# Fitting an antibody to the helices and loops of E285

The site on E285, a bacterial protein, poses a mixed chemical problem. Its helices present leucine, methionine and aromatic rings among histidines and charged side chains, so a binder has to cover greasy surface without stranding the polar groups beside it. Everything said here about structures and binding comes from computation, not measurement.

Target sequence: MNGIKALAASLNDLHQQMVLAYTPIVQDIIQSGSQDVQEIEHTLDHLLTCAGHPQGLLLFKSLCRHYYGIDPAAAAQHVHFYREWYEDQESEVRRSG

Starting antibody Fv: VH: EVQLVQSGAEVKKPGESLKISCKGSGYTFDDYPISWVRQMPGKGLEWMGFISLEEDVTNYAPSFQGQVTISADKSISTAYLQWSSLKASDTAMYYCARLVLLDPETRIDSWGQGTLVTVSS VL: DIQMTQSPSSLSASVGDRVTITCRASQSVSSYLAWYQQKPGKAPKLLIYAADNLESGVPSRFSGSGSGTDFTLTISSLQPEDFATYYCQQLRFSPLTFGQGTKVEIK

Backbone model:
């Protein structure tokens, strides 16, 4: 009564559903040692859309770690995008416009 | 400019099949899910489901599960809504709509012009 | 499924009136709430997203507020082009349900 029921319980949340869809994609990139920069950056851009969820953030960090081994400056840029998008929203009040 | 252009109005009989289309232009089609929304005559908006090509996800509202098929063809930037056997109760306006999946600003930001489907009883 | 209930179902108002429409979710949808305007024979148009963000090109007389279960769309000074039906939609949980609509009519 574990992973299968937890997955079923989480399928209603839209952003969590998208995170679950990205799990095998990220795992394949990392496990294969992919150096396909276009694929990696495309995947990071999509993960950023759901990186507000804890599971999405874990995948994002894992792929950034992989990308750091290829292009440290580009990987750092994506970490910067995460901070601008999510941490700025919590700096004081909801960011306007 | 983001545009969603739907196929033309349809007049059908009960029991016939139908596939209507929604072609996206002015953006990277594969990056955004496409939702389908039904509006029965004189009624409100009903979310039917969406397809997301990048995440390989197709999702249906429970009342539409098994009643319609949502699909897409990436090579021509087109999404589809399909019935294997139409009912008179399927008479409605059908919209396709682009979902911007961007936590926390997720929204439908662009709509097709609609496809009127009339199923005579 | 999350039920979205709008109030009122319809209203009559005069040009220049302040109009307030409410939307209540059956459970918390955080700030994942959008408002749409639909005129007869036309597709809906996005007005407000994330509860209180005004979509580009939408007049500033439209504003949104709320979080969790209770949301409000306000038109500060109703104009002739604002006579339409307004829908809320929650975008937190699938299915991404709409409210039943609020028709704003000329008095």
């Amino acid at each position: 009564m574990n992973g299968i029921k937890a997955l079923a319980a989480s399928l209603n949340d839209l952003h969590q559903q998208m995170v679950l869809a990205y799990t095998p994609i990220v795992q394949d990139i990392i496990q294969s040692g992919s150096q396909d920069v276009q694929e990696i950056e495309h995947t990071l851009d999509h993960l950023l859309t759901c990186a507000g969820h804890p599971q999405g953030l874990l995948l994002f960090k894992s792929l950034c770690r992989h990308y750091y081994g290829i292009d440290p400056a580009a990987a750092a840029q994506h970490v910067h995008f995460y901070r601008e998008w999510y941490e700025d929203q919590e700096s004081e009040v909801r960011r306007s416009g | 400019e983001v545009q969603l252009v739907q196929s033309g109005a349809e007049v059908k009989k009960p029991g016939e099949s139908l596939k209507i289309s929604c072609k996206g232009s002015g953006y990277t089609f594969d990056d955004y899910p496409i939702s389908w929304v039904r509006q029965m005559p004189g009624k409100g908006l009903e979310w039917m489901g969406f397809i997301s090509l990048e995440e390989d996800v197709t999702n249906y509202a429970p009342s539409f599960q098994g009643q319609v098929t949502i699909s897409a063809d990436k090579s021509i930037s087109t999404a589809y809504l399909q019935w294997s056997s139409l009912k008179a109760s399927d008479t409605a306006m059908y919209y396709c709509a682009r979902l911007v999946l961007l936590d926390p600003e997720t929204r439908i930001d662009s709509w097709g012009q609609g496809t009127l489907v009339t199923v005579s009883s | 499924d999350i039920q979205m209930t709008q109030s009122p179902s319809s209203l009559s108002a005069s040009v220049g009136d302040r109009v307030t429409i409410t939307c209540r979710a059956s459970q918390s949808v955080s700030s994942y709430l959008a408002w749409y305007q639909q005129k007869p024979g036309k597709a809906p148009k996005l007005l407000i997203y994330a509860a209180d963000n005004l979509e580009s090109g939408v007049p500033s007389r439209f504003s949104g507020s709320g979080s969790g279960t209770d949301f409000t769309l306000t038109i500060s000074s109703l104009q002739p082009e604002d006579f339409a039906t307004y829908y809320c939609q929650q975008l937190r949980f699938s299915p991404l349900t709409f409210g039943q609509g609020t028709k704003v009519e000329i008095k």

Numbering runs sequentially along each chain rather than by an antibody scheme. Antibody residues are marked VH or VL, and unmarked residues belong to the target.

At the start, VH F50 and VH L101 lie against L14 and M18, with VL L96 also on L14. CDR-H2 reaches Y22, H42 and H46, CDR-H3 meets T49 and W85, and CDR-L3 pairs with the backbone of N12 and L14. This Fv is the initial working design, and each new design is built on and compared with the working design of the moment.

## Around Q17, T49 and W85

The first design combines VH N59->H with VL S31->W, and predicted binding is much weaker. VH N59, in CDR-H2, hydrogen-bonds to Q17, while VL S31, in CDR-L1, has no consistent partner. Either ring may be too bulky, but the new complex cannot be placed reliably, so the cause stays open. Neither change is kept.

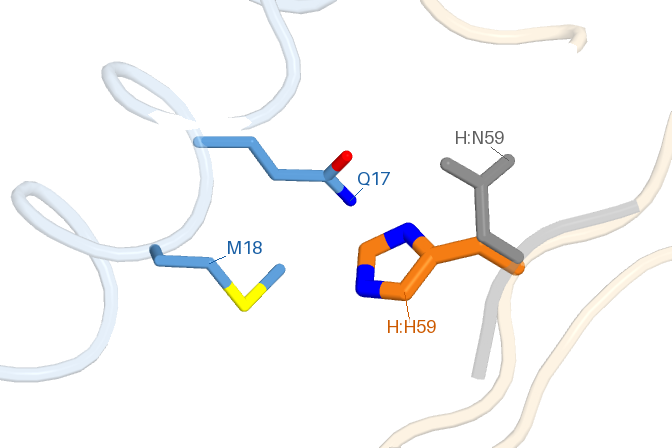
VH N59->H overlaid on the earlier pose near Q17 and M18, with the old side chain gray, the new one orange and target residues blue. In every panel, a dashed line is a polar contact in that particular model; a bond that most other predictions lack is treated as absent in the text.

VH L102->K, in CDR-H3, underperforms in silico and is dropped. The leucine rests on T49 and W85. No trustworthy pose emerges for the lysine, but a charged amine is plausibly a poor substitute against a threonine methyl and an indole ring.

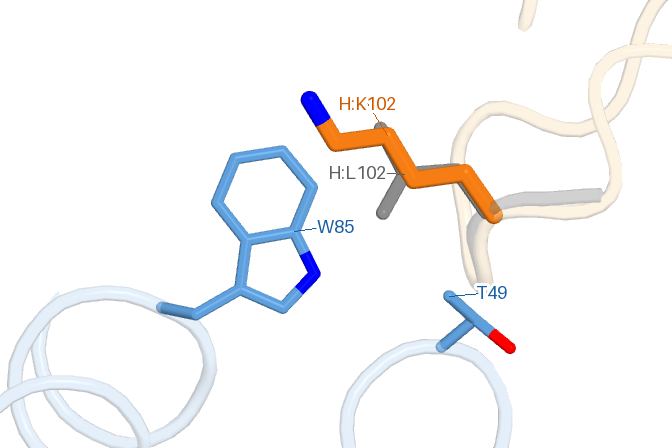
VH L102->K overlaid on the earlier pose beside T49 and W85.

Pairing VH L101->F with VH L102->K is predicted to impair binding, so both leucines stay. Together they cover L14, M18, T49 and W85, and the model cannot say where their replacements sit. Phenylalanine does not rescue the lysine, though its own effect is not isolated.

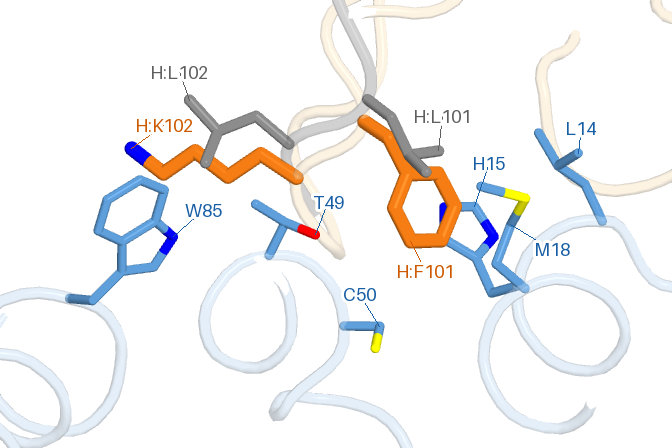
VH L101->F and VH L102->K with L14, M18, T49 and W85.

## The H42 helix and the C-terminal end

With VH E54->Y and VH P104->Y, predicted binding is much stronger, and this becomes the working design. In CDR-H2, the glutamate hydrogen-bonds to H42 and lies against H42 and H46. Tyrosine still touches both histidines, reaches Y22 and hydrogen-bonds to T43 instead. In CDR-H3, the proline only grazes W85 and Q89, whereas tyrosine lies along S91, R94 and R95.

Next door, VH D103 gains a salt bridge to R95 and trades its backbone hydrogen bond to W85 for one to H15, while VH V57 leaves M18. Both rings probably help by covering more surface, but the credit cannot be divided.

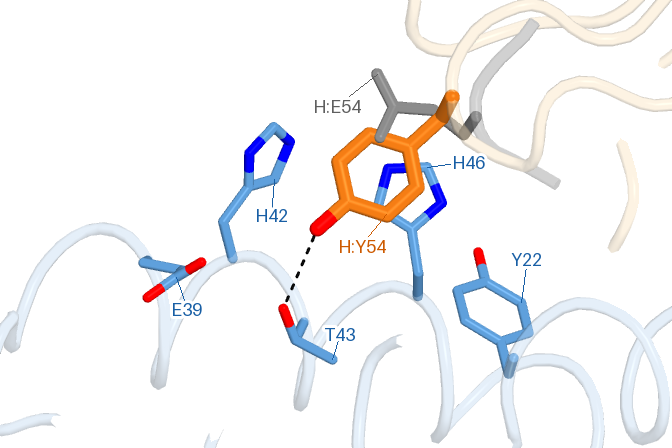
VH E54->Y among Y22, H42, T43 and H46.

VH D103->E makes the antibody far less likely to bind, by the model, and is discarded. Glutamate preserves the backbone pairing with T49, but it hydrogen-bonds to G52 and H53 and gives up the salt bridge to R95. VH Y104 also comes off S91 and R94. The charge is unchanged, so the likely trouble is reach: an extra methylene steers the carboxylate to other partners.

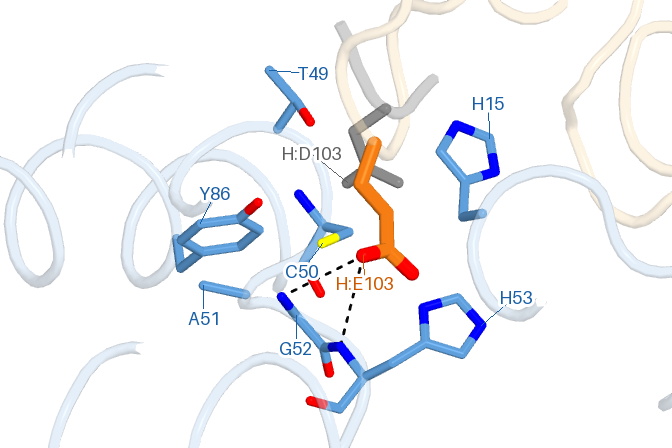
VH D103->E with H15, T49, G52, H53 and Y86.

## CDR-L3 and CDR-H3

VL S94->V, in CDR-L3, is predicted to improve binding and joins the working design. The backbone hydrogen bond to N12 survives, and valine adds contact with L14. It seems to extend the nonpolar enclosure around that leucine, at a position where the serine hydroxyl has no evident target partner.

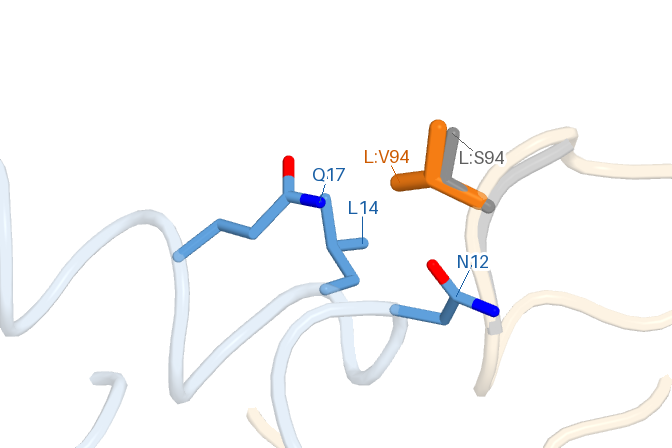
VL S94->V beside N12, L14 and Q17.

The design carrying VH Y104->T and VL N53->Q underperforms in silico and is set aside. Threonine loses the tyrosine's hold on S91 and R94, and in CDR-L2 glutamine loses the asparagine's glancing contact with R94. VL S31 also lets go of R94, and VL Y32 of R95. The ring may help hold this end of the target against VL, although the changes are not separated.

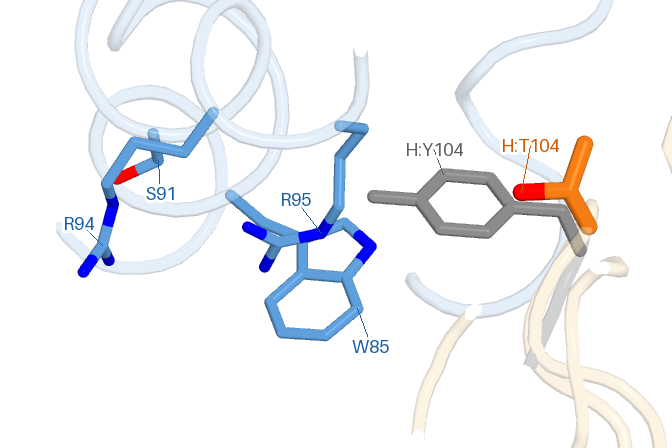
VH Y104->T with W85, S91, R94 and R95.

When VH D103->R comes with VL F93->T, predicted binding is much weaker, and neither is retained. The aspartate pairs with R95, and the phenylalanine covers N12 and D13. With no dependable structure, we can only infer that arginine would repel R95 and that threonine would cover less of the loop.

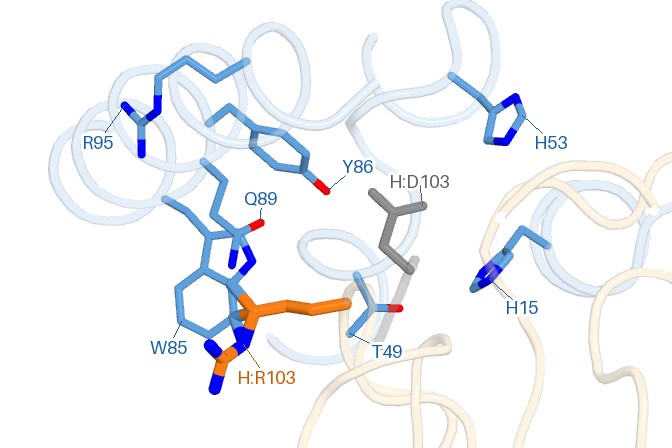
VH D103->R with H15, T49, Y86 and R95.

VH Y104->H together with VL L91->V is predicted to impair binding, leaving the working design as it is. Histidine keeps R94 but not S91, and R95 loses both its salt bridge to VH D103 and its backbone hydrogen bond to VL S30. Either residue at VL 91 merely brushes L14, which makes the smaller ring at VH 104 the likelier cause.

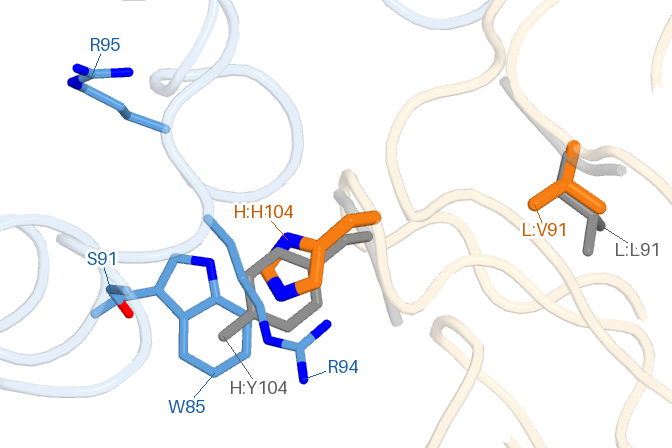
The design with VH Y104->H and VL L91->V, viewed at S91, R94 and R95.

## CDR-H2 and the CDR-L1 edge

VH E55->I gives weaker predicted binding and is not kept. The glutamate lies across M18, A21 and Y22 and hydrogen-bonds to Y22. Isoleucine turns up against K61 and Y68, with a backbone hydrogen bond to R65, so the modelled pose has shifted. A polar tip here may help fix the loop's position on the target.

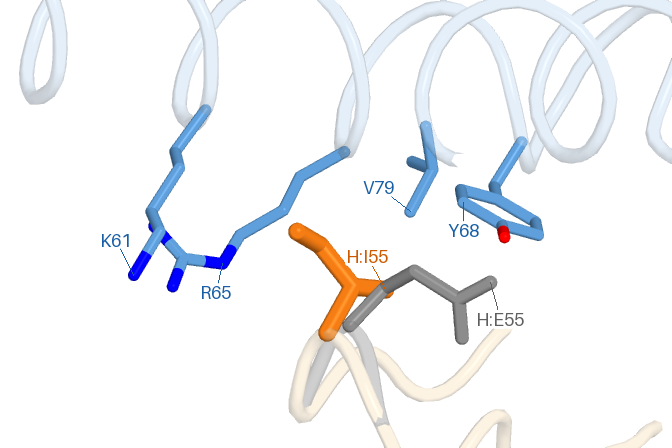
VH E55->I near K61, R65 and Y68, with the old binder overlaid on the new pose.

With VL S28->E, in CDR-L1, the antibody is less likely to bind, by the model, so serine stays. Serine just reaches the terminal G97, glutamate finds no lasting partner, and VH Y54 loses its packing against T43. These small differences do not really explain the result.

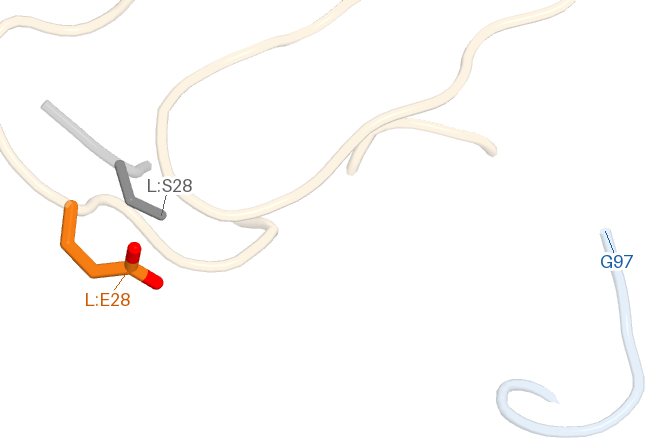
VL S28->E near G97.

## The L14 and M18 patch and its neighbors

The combination of VH N59->L and VH L101->I outperforms the working design in silico and replaces it. At VH 59, the hydrogen bond to Q17 gives way to packing against the same residue. At VH 101, isoleucine keeps L14 and M18 and adds H15, while VH T106 loses its hydrogen bond to H15. A closer nonpolar fit apparently outweighs the lost polar contacts, though either change could be responsible.

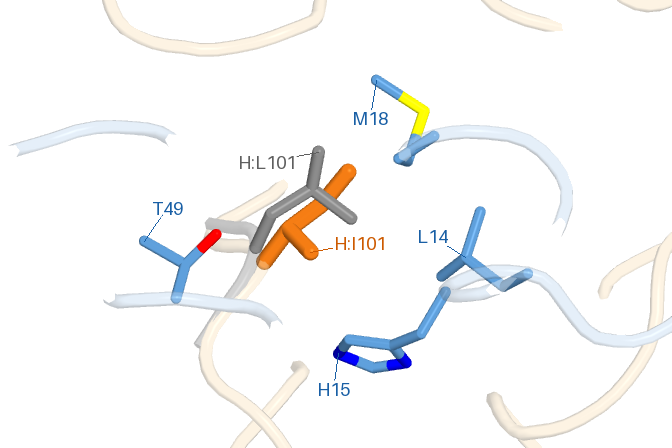
VH L101->I with L14, H15, M18 and T49.

VH E55->R plus VH I101->V is predicted to impair binding, and both are dropped. Arginine leaves M18, A21 and Y22 for I25 and a salt bridge with E39. The shorter valine keeps only H15. VH D31 also loses H46, while CDR-H3 gains contacts with W85 and S91. The new interactions seem not to repay what is lost around L14, M18 and Y22.

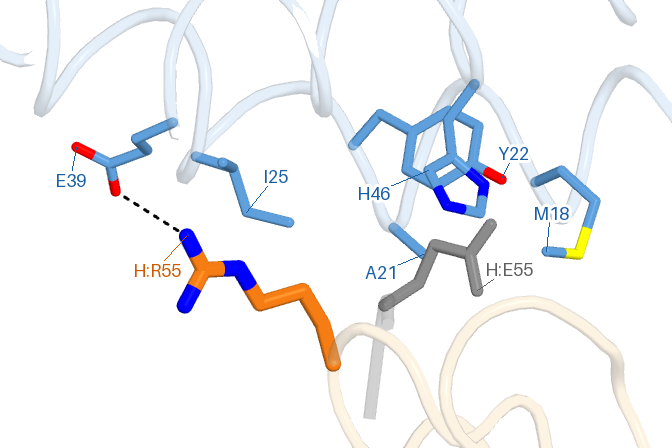
VH E55->R with M18, Y22, I25 and E39.

After VH F50->Y, in CDR-H2, predicted binding is much weaker, so phenylalanine remains. Its ring sits on L14 and M18. The tyrosine design has no reliable pose, but the only addition is a hydroxyl, which suggests that this nonpolar spot lacks either room or a partner for it.

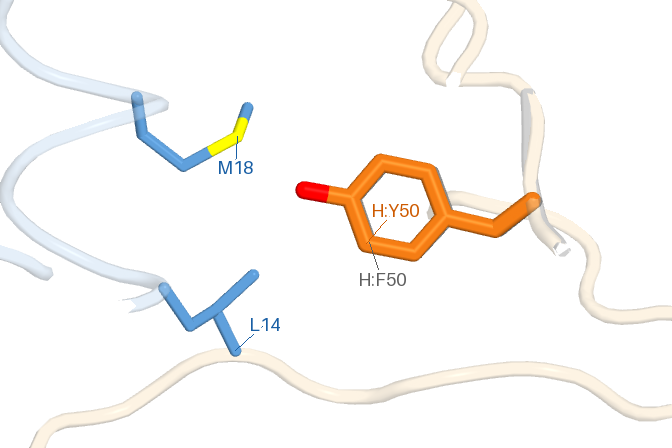
VH F50->Y overlaid on the earlier pose against L14 and M18.

A design with VH Y54->E and VH Y104->L underperforms in silico and is not adopted. Glutamate recovers its hydrogen bond to H42 but gives up Y22 and T43. Leucine holds R94 and R95 without S91. VL S31 and VL Y32 slip off R94 and R95 respectively, although VL S30 gains a bond to the R94 backbone. This fits a preference for broad rings without showing which matters more.

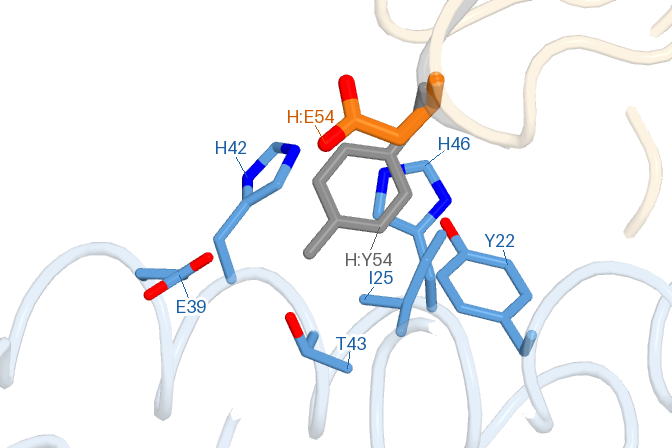
VH Y54->E with Y22, H42, T43 and H46.

## The whole interface

The best design overall carries VH E54->Y, VH N59->L, VH L101->I, VH P104->Y and VL S94->V, and its predicted binding is much stronger than that of the starting Fv.

Final sequence: VH: EVQLVQSGAEVKKPGESLKISCKGSGYTFDDYPISWVRQMPGKGLEWMGFISLYEDVTLYAPSFQGQVTISADKSISTAYLQWSSLKASDTAMYYCARLVILDYETRIDSWGQGTLVTVSS VL: DIQMTQSPSSLSASVGDRVTITCRASQSVSSYLAWYQQKPGKAPKLLIYAADNLESGVPSRFSGSGSGTDFTLTISSLQPEDFATYYCQQLRFVPLTFGQGTKVEIK

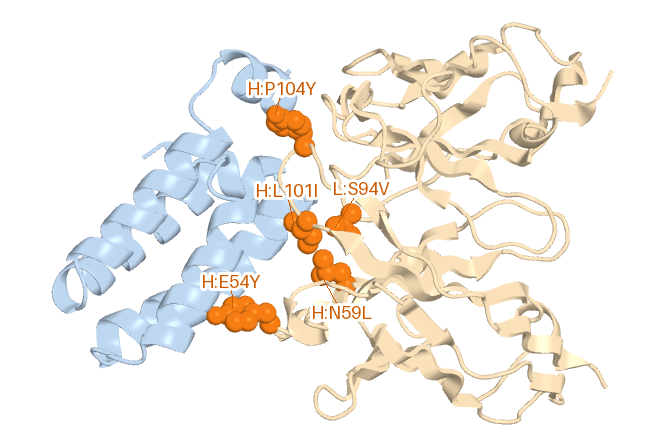
The final complex, with the target pale blue, the antibody pale orange and side chains that differ from the start as orange spheres.

The predictions favor a nonpolar enclosure for L14 and M18, built from phenylalanine at VH 50 and isoleucine at VH 101, with VL V94 and VL L96 closing on L14 and VH L59 resting on nearby Q17. CDR-L3 secures this region through backbone hydrogen bonds, and VH L102 supplies an aliphatic contact with T49.

Around that center they favor tyrosines at VH 54 and VH 104, introduced as a pair, one spanning Y22 and the H42 helix and the other lying along S91, R94 and R95 beside CDR-L1. They also favor well-placed acids: glutamate at VH 55 for Y22, and specifically aspartate at VH 103 for R95.

The changes to avoid, by the model, are a hydroxyl on the VH 50 ring, lysine at VH 102, a longer side chain at VH 103, loss of the acid at VH 55 and glutamate at VL 28. Smaller residues at VH 104 also look unfavorable, though each is seen only alongside another change.